User: The target is a DUF4237 domain-containing protein from Chondromyces, possibly just one domain of it, and the binder is a nanobody.

Target sequence: MIQLVASNTQSEGDWNSDMWGAVSLWPGDKVYCGRPGRGIYFTNAETIRNFATSPQDLWEALQVPSHAQHGYRMELEEYMVLYPVSVPAGRCRNNGDYGGGGGFQYMIKDVDQLLTPTGRVLNLGRGAHLEV

Starting nanobody: QVQLVESGGGLVQAGGSLRLSCAASGSTSSIIYMGWYRQAPGKERELVAAIWTDIPFTYYADSVKGRFTISRDNAKNTVYLQMNSLKPEDTAVYYCAAKLSGSSATYWGQGTQVTVSS

Where is the binding site?

Reply: It spans the target's strand residues G28, K30, M80, V81, L115 to P117 and V121, loop residues P27, R35, L82 to P84, T118 and G119, and helical D112 and Q113. The structures and binding effects here are all model predictions, not experimental findings. Numbering is sequential along each chain, with no antibody scheme. Each design is compared with the parent, meaning the best design so far.

User: What does D54V do? This CDR2 aspartate has no lasting contact with the target.

Reply: It is predicted to be beneficial, and V54 joins the parent. Valine makes no lasting contact either, so the contacts don't explain the gain.

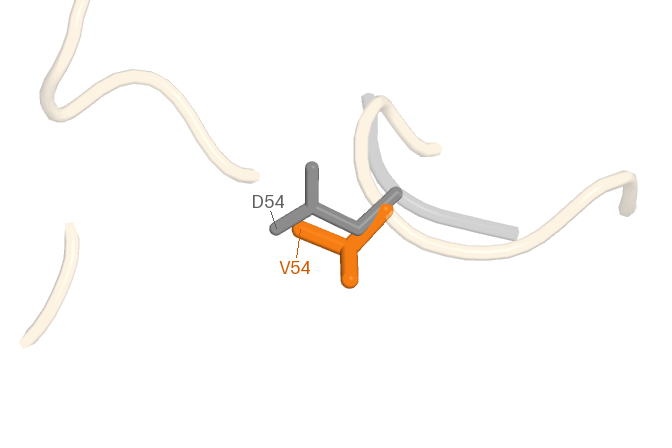
D54V, with no target residue near enough to draw; close-ups show the old side chain in gray, the new in orange and target residues in blue. Dashes in these pictures mark polar contacts in a single prediction; the text follows the consensus of the predictions, so the two can differ.

User: In CDR3, K99 lies against the target's L82 and hydrogen-bonds to the backbone of its D112. What about K99R?

Reply: It comes out far behind in the prediction, with no reliable binding pose. Arginine keeps the positive charge, but its broad, flat tip may not fit where lysine's small amine meets the backbone.

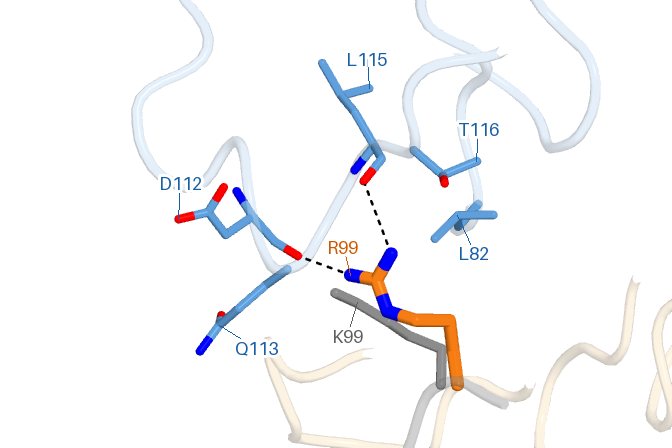
K99R with target residues L82, D112, Q113, L115 and T116.

User: Y33 in CDR1 also rests on the target's L82. How does Y33L fare?

Reply: This design is expected to be a much weaker binder, and it cannot be placed on the target with confidence. Leucine is hydrophobic but probably cannot replace the flat face of a ring.

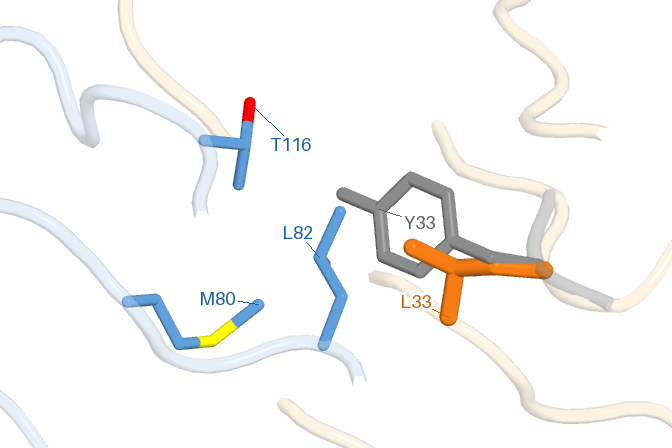
Y33L, overlaid on the parent's pose, with the target's M80, L82 and T116.

User: And Y33S, at that same contact with L82?

Reply: It is predicted to be strongly deleterious, again without a dependable pose. Serine offers a hydroxyl but almost no surface to cover the target's leucine.

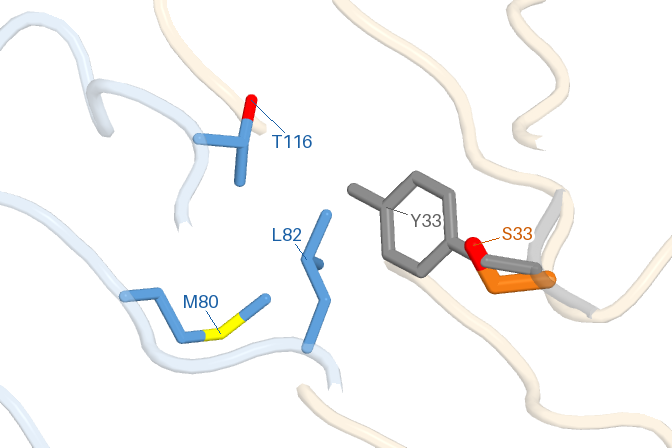
Y33S, overlaid on the parent's pose, with the target's M80, L82 and T116.

User: The neighboring I32 touches the target's Y83. What happens with I32L?

Reply: The prediction puts it far behind, and its pose is uncertain. The two residues are the same size and differ in branching, which suggests that shape matters here.

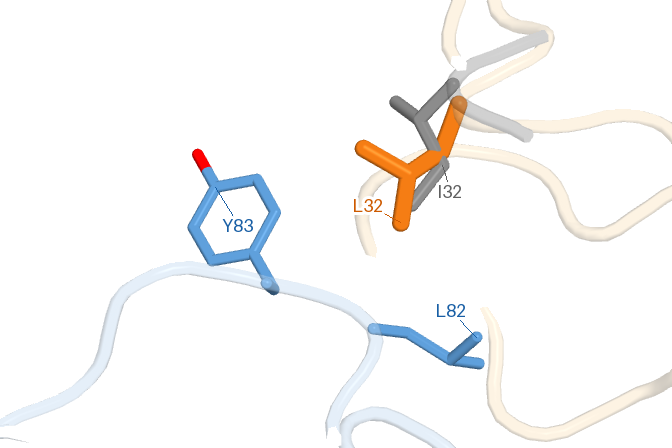
I32L beside the target's L82 and Y83.

User: What if K99N replaces the lysine that reaches the target's L82 and D112?

Reply: A much weaker binder is expected, with no convincing pose. Asparagine can donate a hydrogen bond, but it is uncharged and probably too short to reach the D112 backbone.

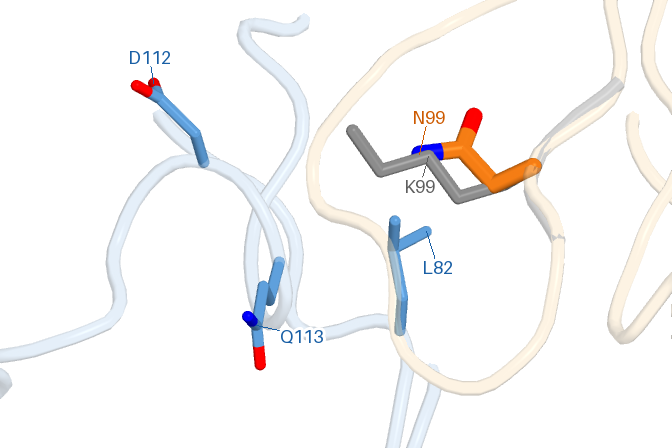
K99N, overlaid on the parent's pose, with the target's L82, D112 and Q113.

User: And K99L, starting from those same contacts?

Reply: This too is predicted to be strongly deleterious, and no clear pose emerges. Leucine's side chain cannot hydrogen-bond. Taken together, the substitutions suggest a need for both lysine's slender chain and its terminal amine.

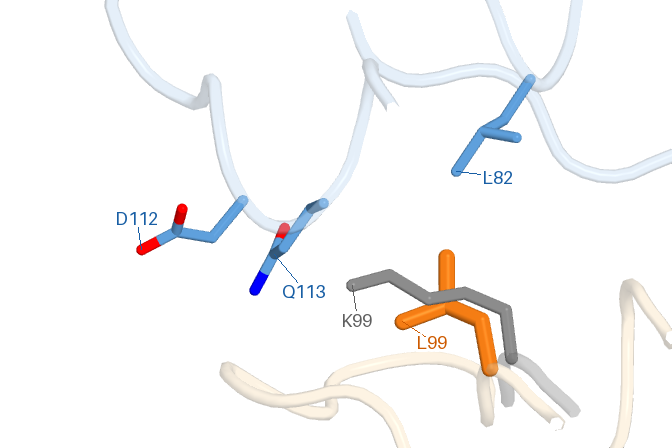
K99L with the target's L82, D112 and Q113.

User: Y59 in CDR2 lies against the target's K30 and M80. What does Y59A do?

Reply: It falls far behind in the prediction and has no trustworthy pose. Removing the ring likely uncovers the methionine and the hydrocarbon part of the target's lysine.

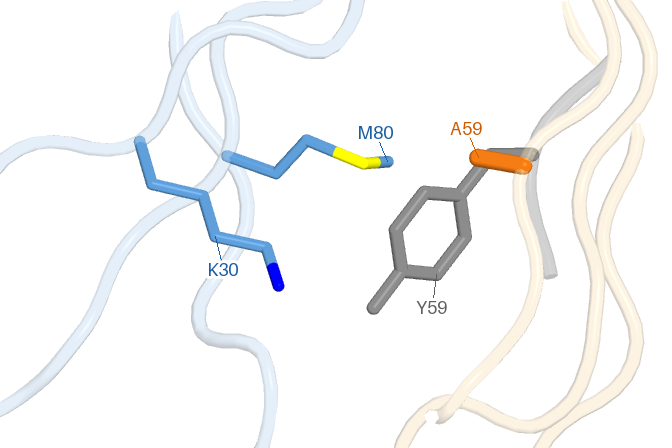
Y59A beside the target's K30 and M80.

User: What about Y33P, Y59F and S101T together? The tyrosines contact the target's L82, K30 and M80, while S101 in CDR3 grazes its Y83.

Reply: The combination is predicted to be strongly deleterious, with the pose unresolved. Losing the ring at 33 is a plausible cause, and proline also constrains the backbone, but the mutations cannot be separated. Whether F59 alone is tolerated remains open.

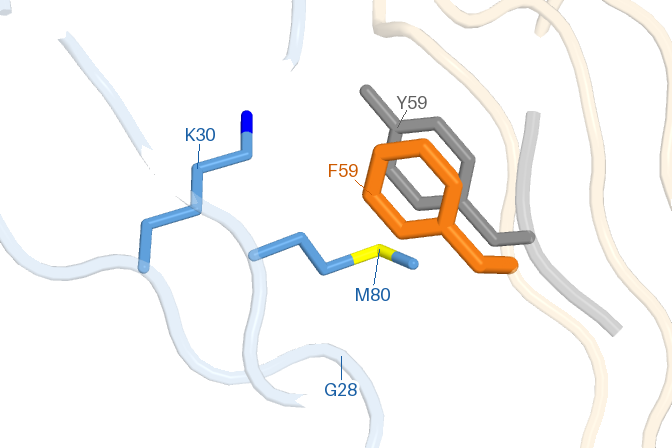
Y59F, one of this design's mutations, with the target's G28, K30 and M80.

User: How does I32W fare, replacing the isoleucine on the target's Y83?

Reply: It is expected to be a much stronger binder, so the parent now carries V54 and W32. Tryptophan contacts both L82 and Y83 on the target. Its broad ring probably spans them in a way neither isoleucine nor leucine can. Elsewhere, the binder's framework E44 gains contact with the target's G119, and the binder's S104 leaves the target's D112.

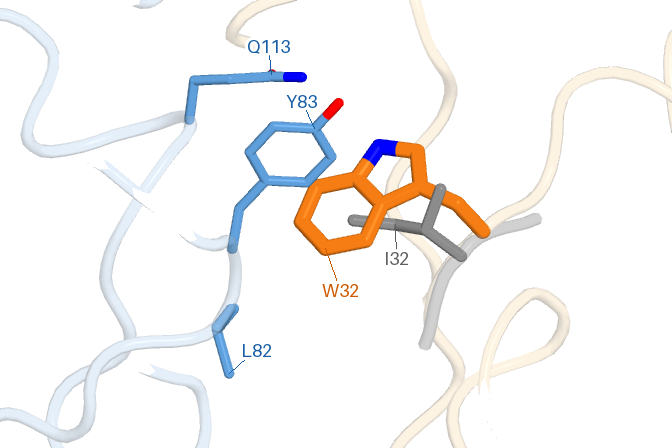
I32W with the target's L82, Y83 and Q113.

User: G102 in CDR3 only brushes the target's Q113. What does G102Q do?

Reply: It comes out behind in the prediction. Glutamine still only brushes Q113. The binder's K99 picks up Q113 and its S104 returns to D112, while E44 loses the target's G119. Glycine may allow a more suitable loop shape, though the contacts give no clear reason.

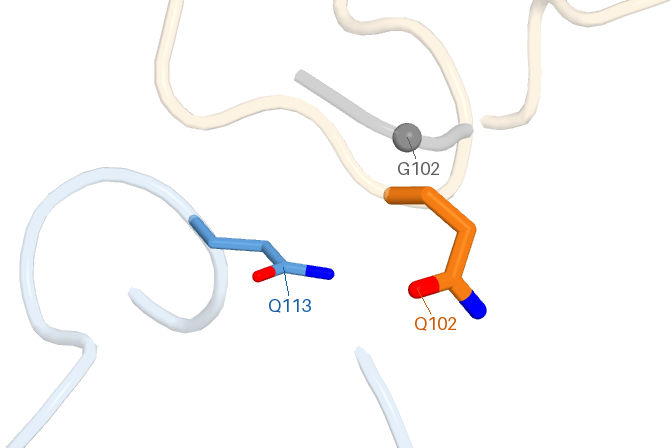
G102Q beside the target's Q113.

User: What about Y33F, S101A and S103G together? Y33 rests on the target's L82, S101 now has no persistent contact, and S103 grazes the target's Q113.

Reply: This design is expected to be a weaker binder. F33 keeps the L82 contact, A101 stays clear of the target, G103 grazes Q113, and the binder's S104 regains D112. The missing tyrosine hydroxyl or a looser CDR3 could be responsible, but neither is isolated.

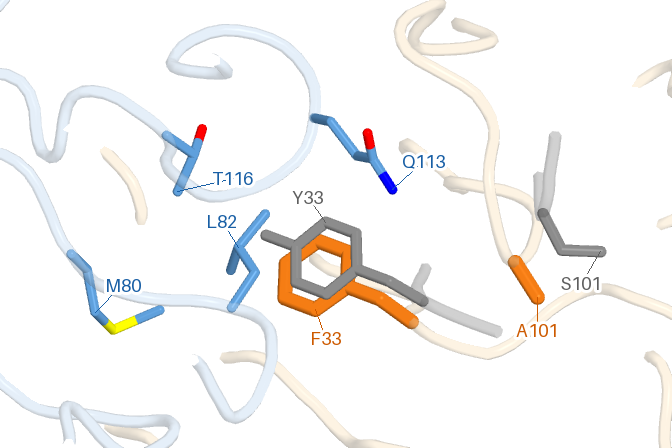
Y33F and S101A with the target's M80, L82, Q113 and T116.

User: In this parent, Y59 lies against the target's M80. What happens with Y59G?

Reply: The mutation is predicted to be strongly deleterious. Glycine has no lasting contact with the target. As with alanine, the likely cost is the loss of a ring covering the methionine.

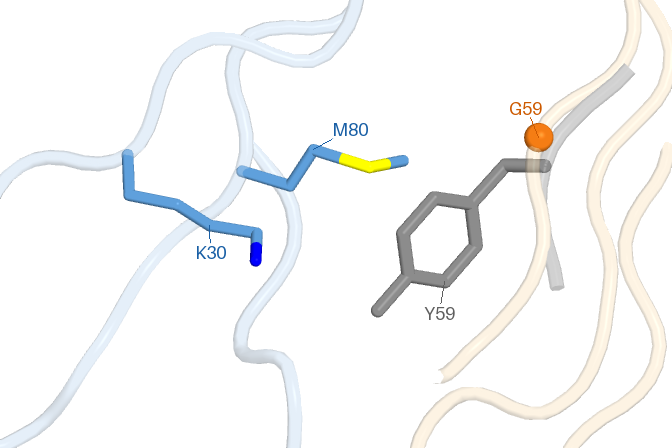
Y59G beside the target's K30 and M80.

User: And Y33V, replacing the ring on the target's L82 now that W32 is next door?

Reply: It lands far behind in the prediction. Valine hardly reaches L82, and W32 trades its packing there for a hydrogen bond to the L82 backbone. The binder's Y37 gains a hydrogen bond to the target's P117 backbone and S104 touches D112, but E44 loses the target's G119 and V121. The new hydrogen bonds apparently cannot make up for the lost packing.

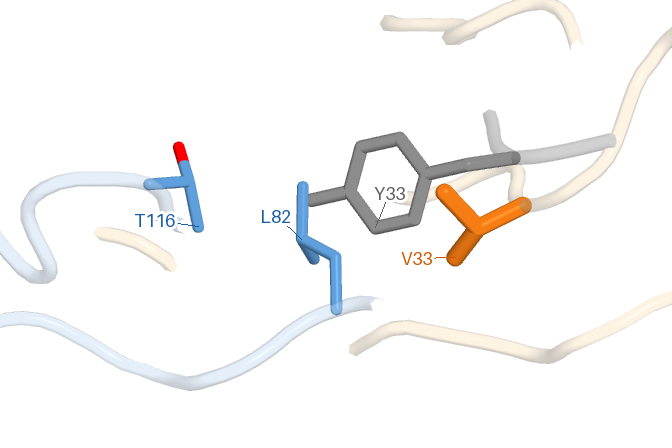
Y33V with the target's L82 and T116.

User: What does S101A do alone, given that the serine has no persistent contact?

Reply: It is predicted to be neutral, and the parent keeps serine. Alanine makes no steady contact either, so the hydroxyl seems dispensable. This points toward Y33F, S103G or a combined effect as the source of the earlier setback with those mutations.

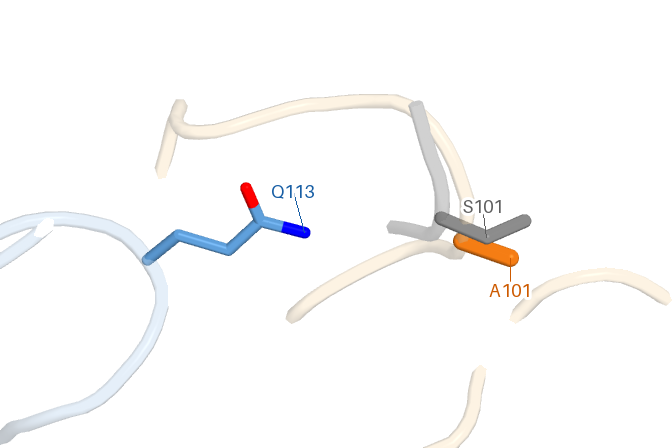
S101A with the target's Q113.

User: And S103N, where the serine grazes the target's Q113?

Reply: The prediction puts it about level with the parent, which stays unchanged. Asparagine loses that faint contact, which probably contributes little.

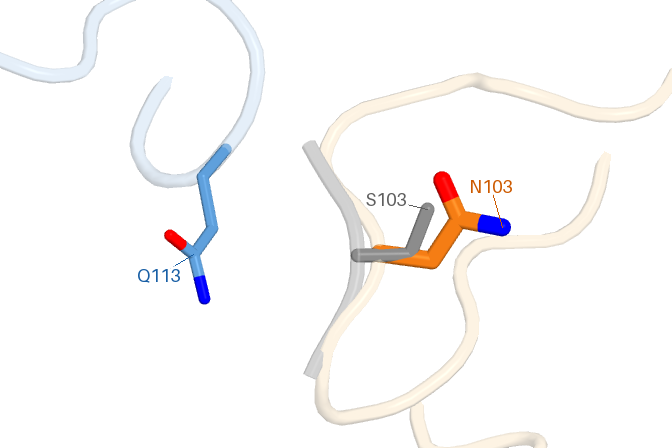
S103N beside the target's Q113.

User: What about W52T, S101A and S103I together? W52 in CDR2 contacts the target's P27, M80 and L82 and hydrogen-bonds to the L82 backbone. S101 has no steady contact, and S103 grazes the target's Q113.

Reply: This design comes out ahead in the prediction, and all three mutations are kept. T52 only skims L82 and loses the hydrogen bond, A101 stays clear, and I103 grazes Q113. Meanwhile, the binder's I55 gains the target's Y83 and P84, and its F57 gains M80. Removing the bulky tryptophan may let those CDR2 neighbors settle closer. S101A alone is neutral in the prediction, but the credit cannot be divided between W52T and S103I.

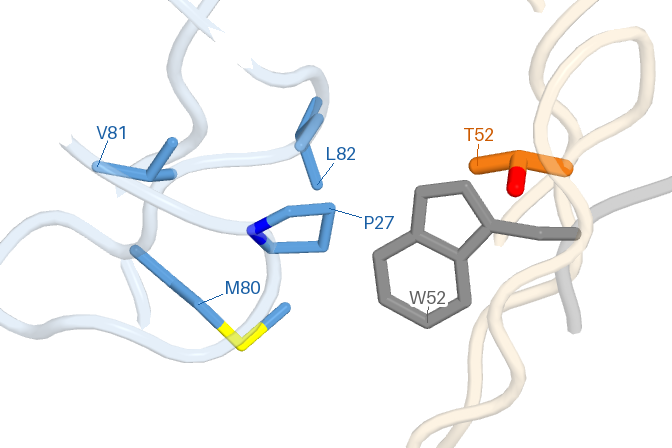
W52T, one of this design's mutations, with the target's P27, M80, V81 and L82.

User: Which design is best overall?

Reply: That one, carrying I32W, W52T, D54V, S101A and S103I. It is expected to be a much stronger binder than the starting nanobody, and its interface is predicted with confidence.

Final sequence: QVQLVESGGGLVQAGGSLRLSCAASGSTSSIWYMGWYRQAPGKERELVAAITTVIPFTYYADSVKGRFTISRDNAKNTVYLQMNSLKPEDTAVYYCAAKLAGISATYWGQGTQVTVSS

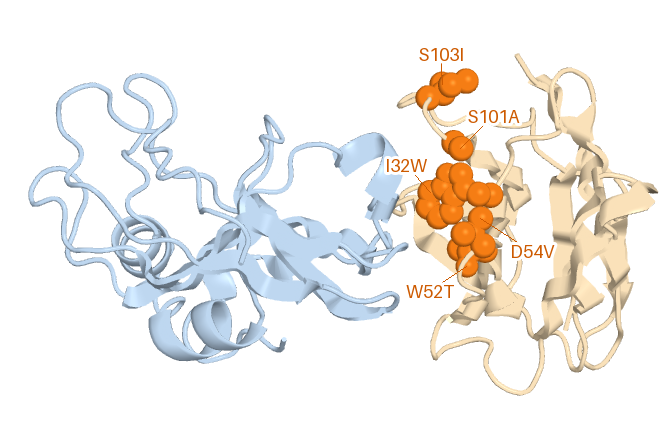
The final complex, with the target in pale blue, the binder in pale orange and side chains that differ from the start as orange spheres.

User: So what does this target want from a binder?

Reply: The predictions favor covering the target's hydrophobic M80, L82 and Y83 with aromatic rings: W32 across L82 and Y83, Y33 on L82, and Y59 on M80. They also favor lysine at binder position 99, where it lies along L82 and, in the final design, hydrogen-bonds to the backbone of the target's D112 and L115.

Around that core, the binder's I55 contacts the target's Y83 and P84, and F57 covers P27, G28 and M80. In the framework, Y37 hydrogen-bonds to the target's T116, E44 forms a salt bridge with R35, and L47 rests on M80 and T118, with a backbone hydrogen bond to T118. None of these is mutated, so their importance is inferred from contacts alone.

The predictions also favor valine over aspartate at 54, accept threonine at 52 alongside its companion mutations, and leave some freedom at 101 and 103. They argue against removing the rings at 33 or 59, placing glutamine at 102, or replacing K99 with arginine, asparagine or leucine. Even conservative swaps such as I32L and K99R are strongly disfavored, so shape appears to matter here as much as charge or hydrophobicity.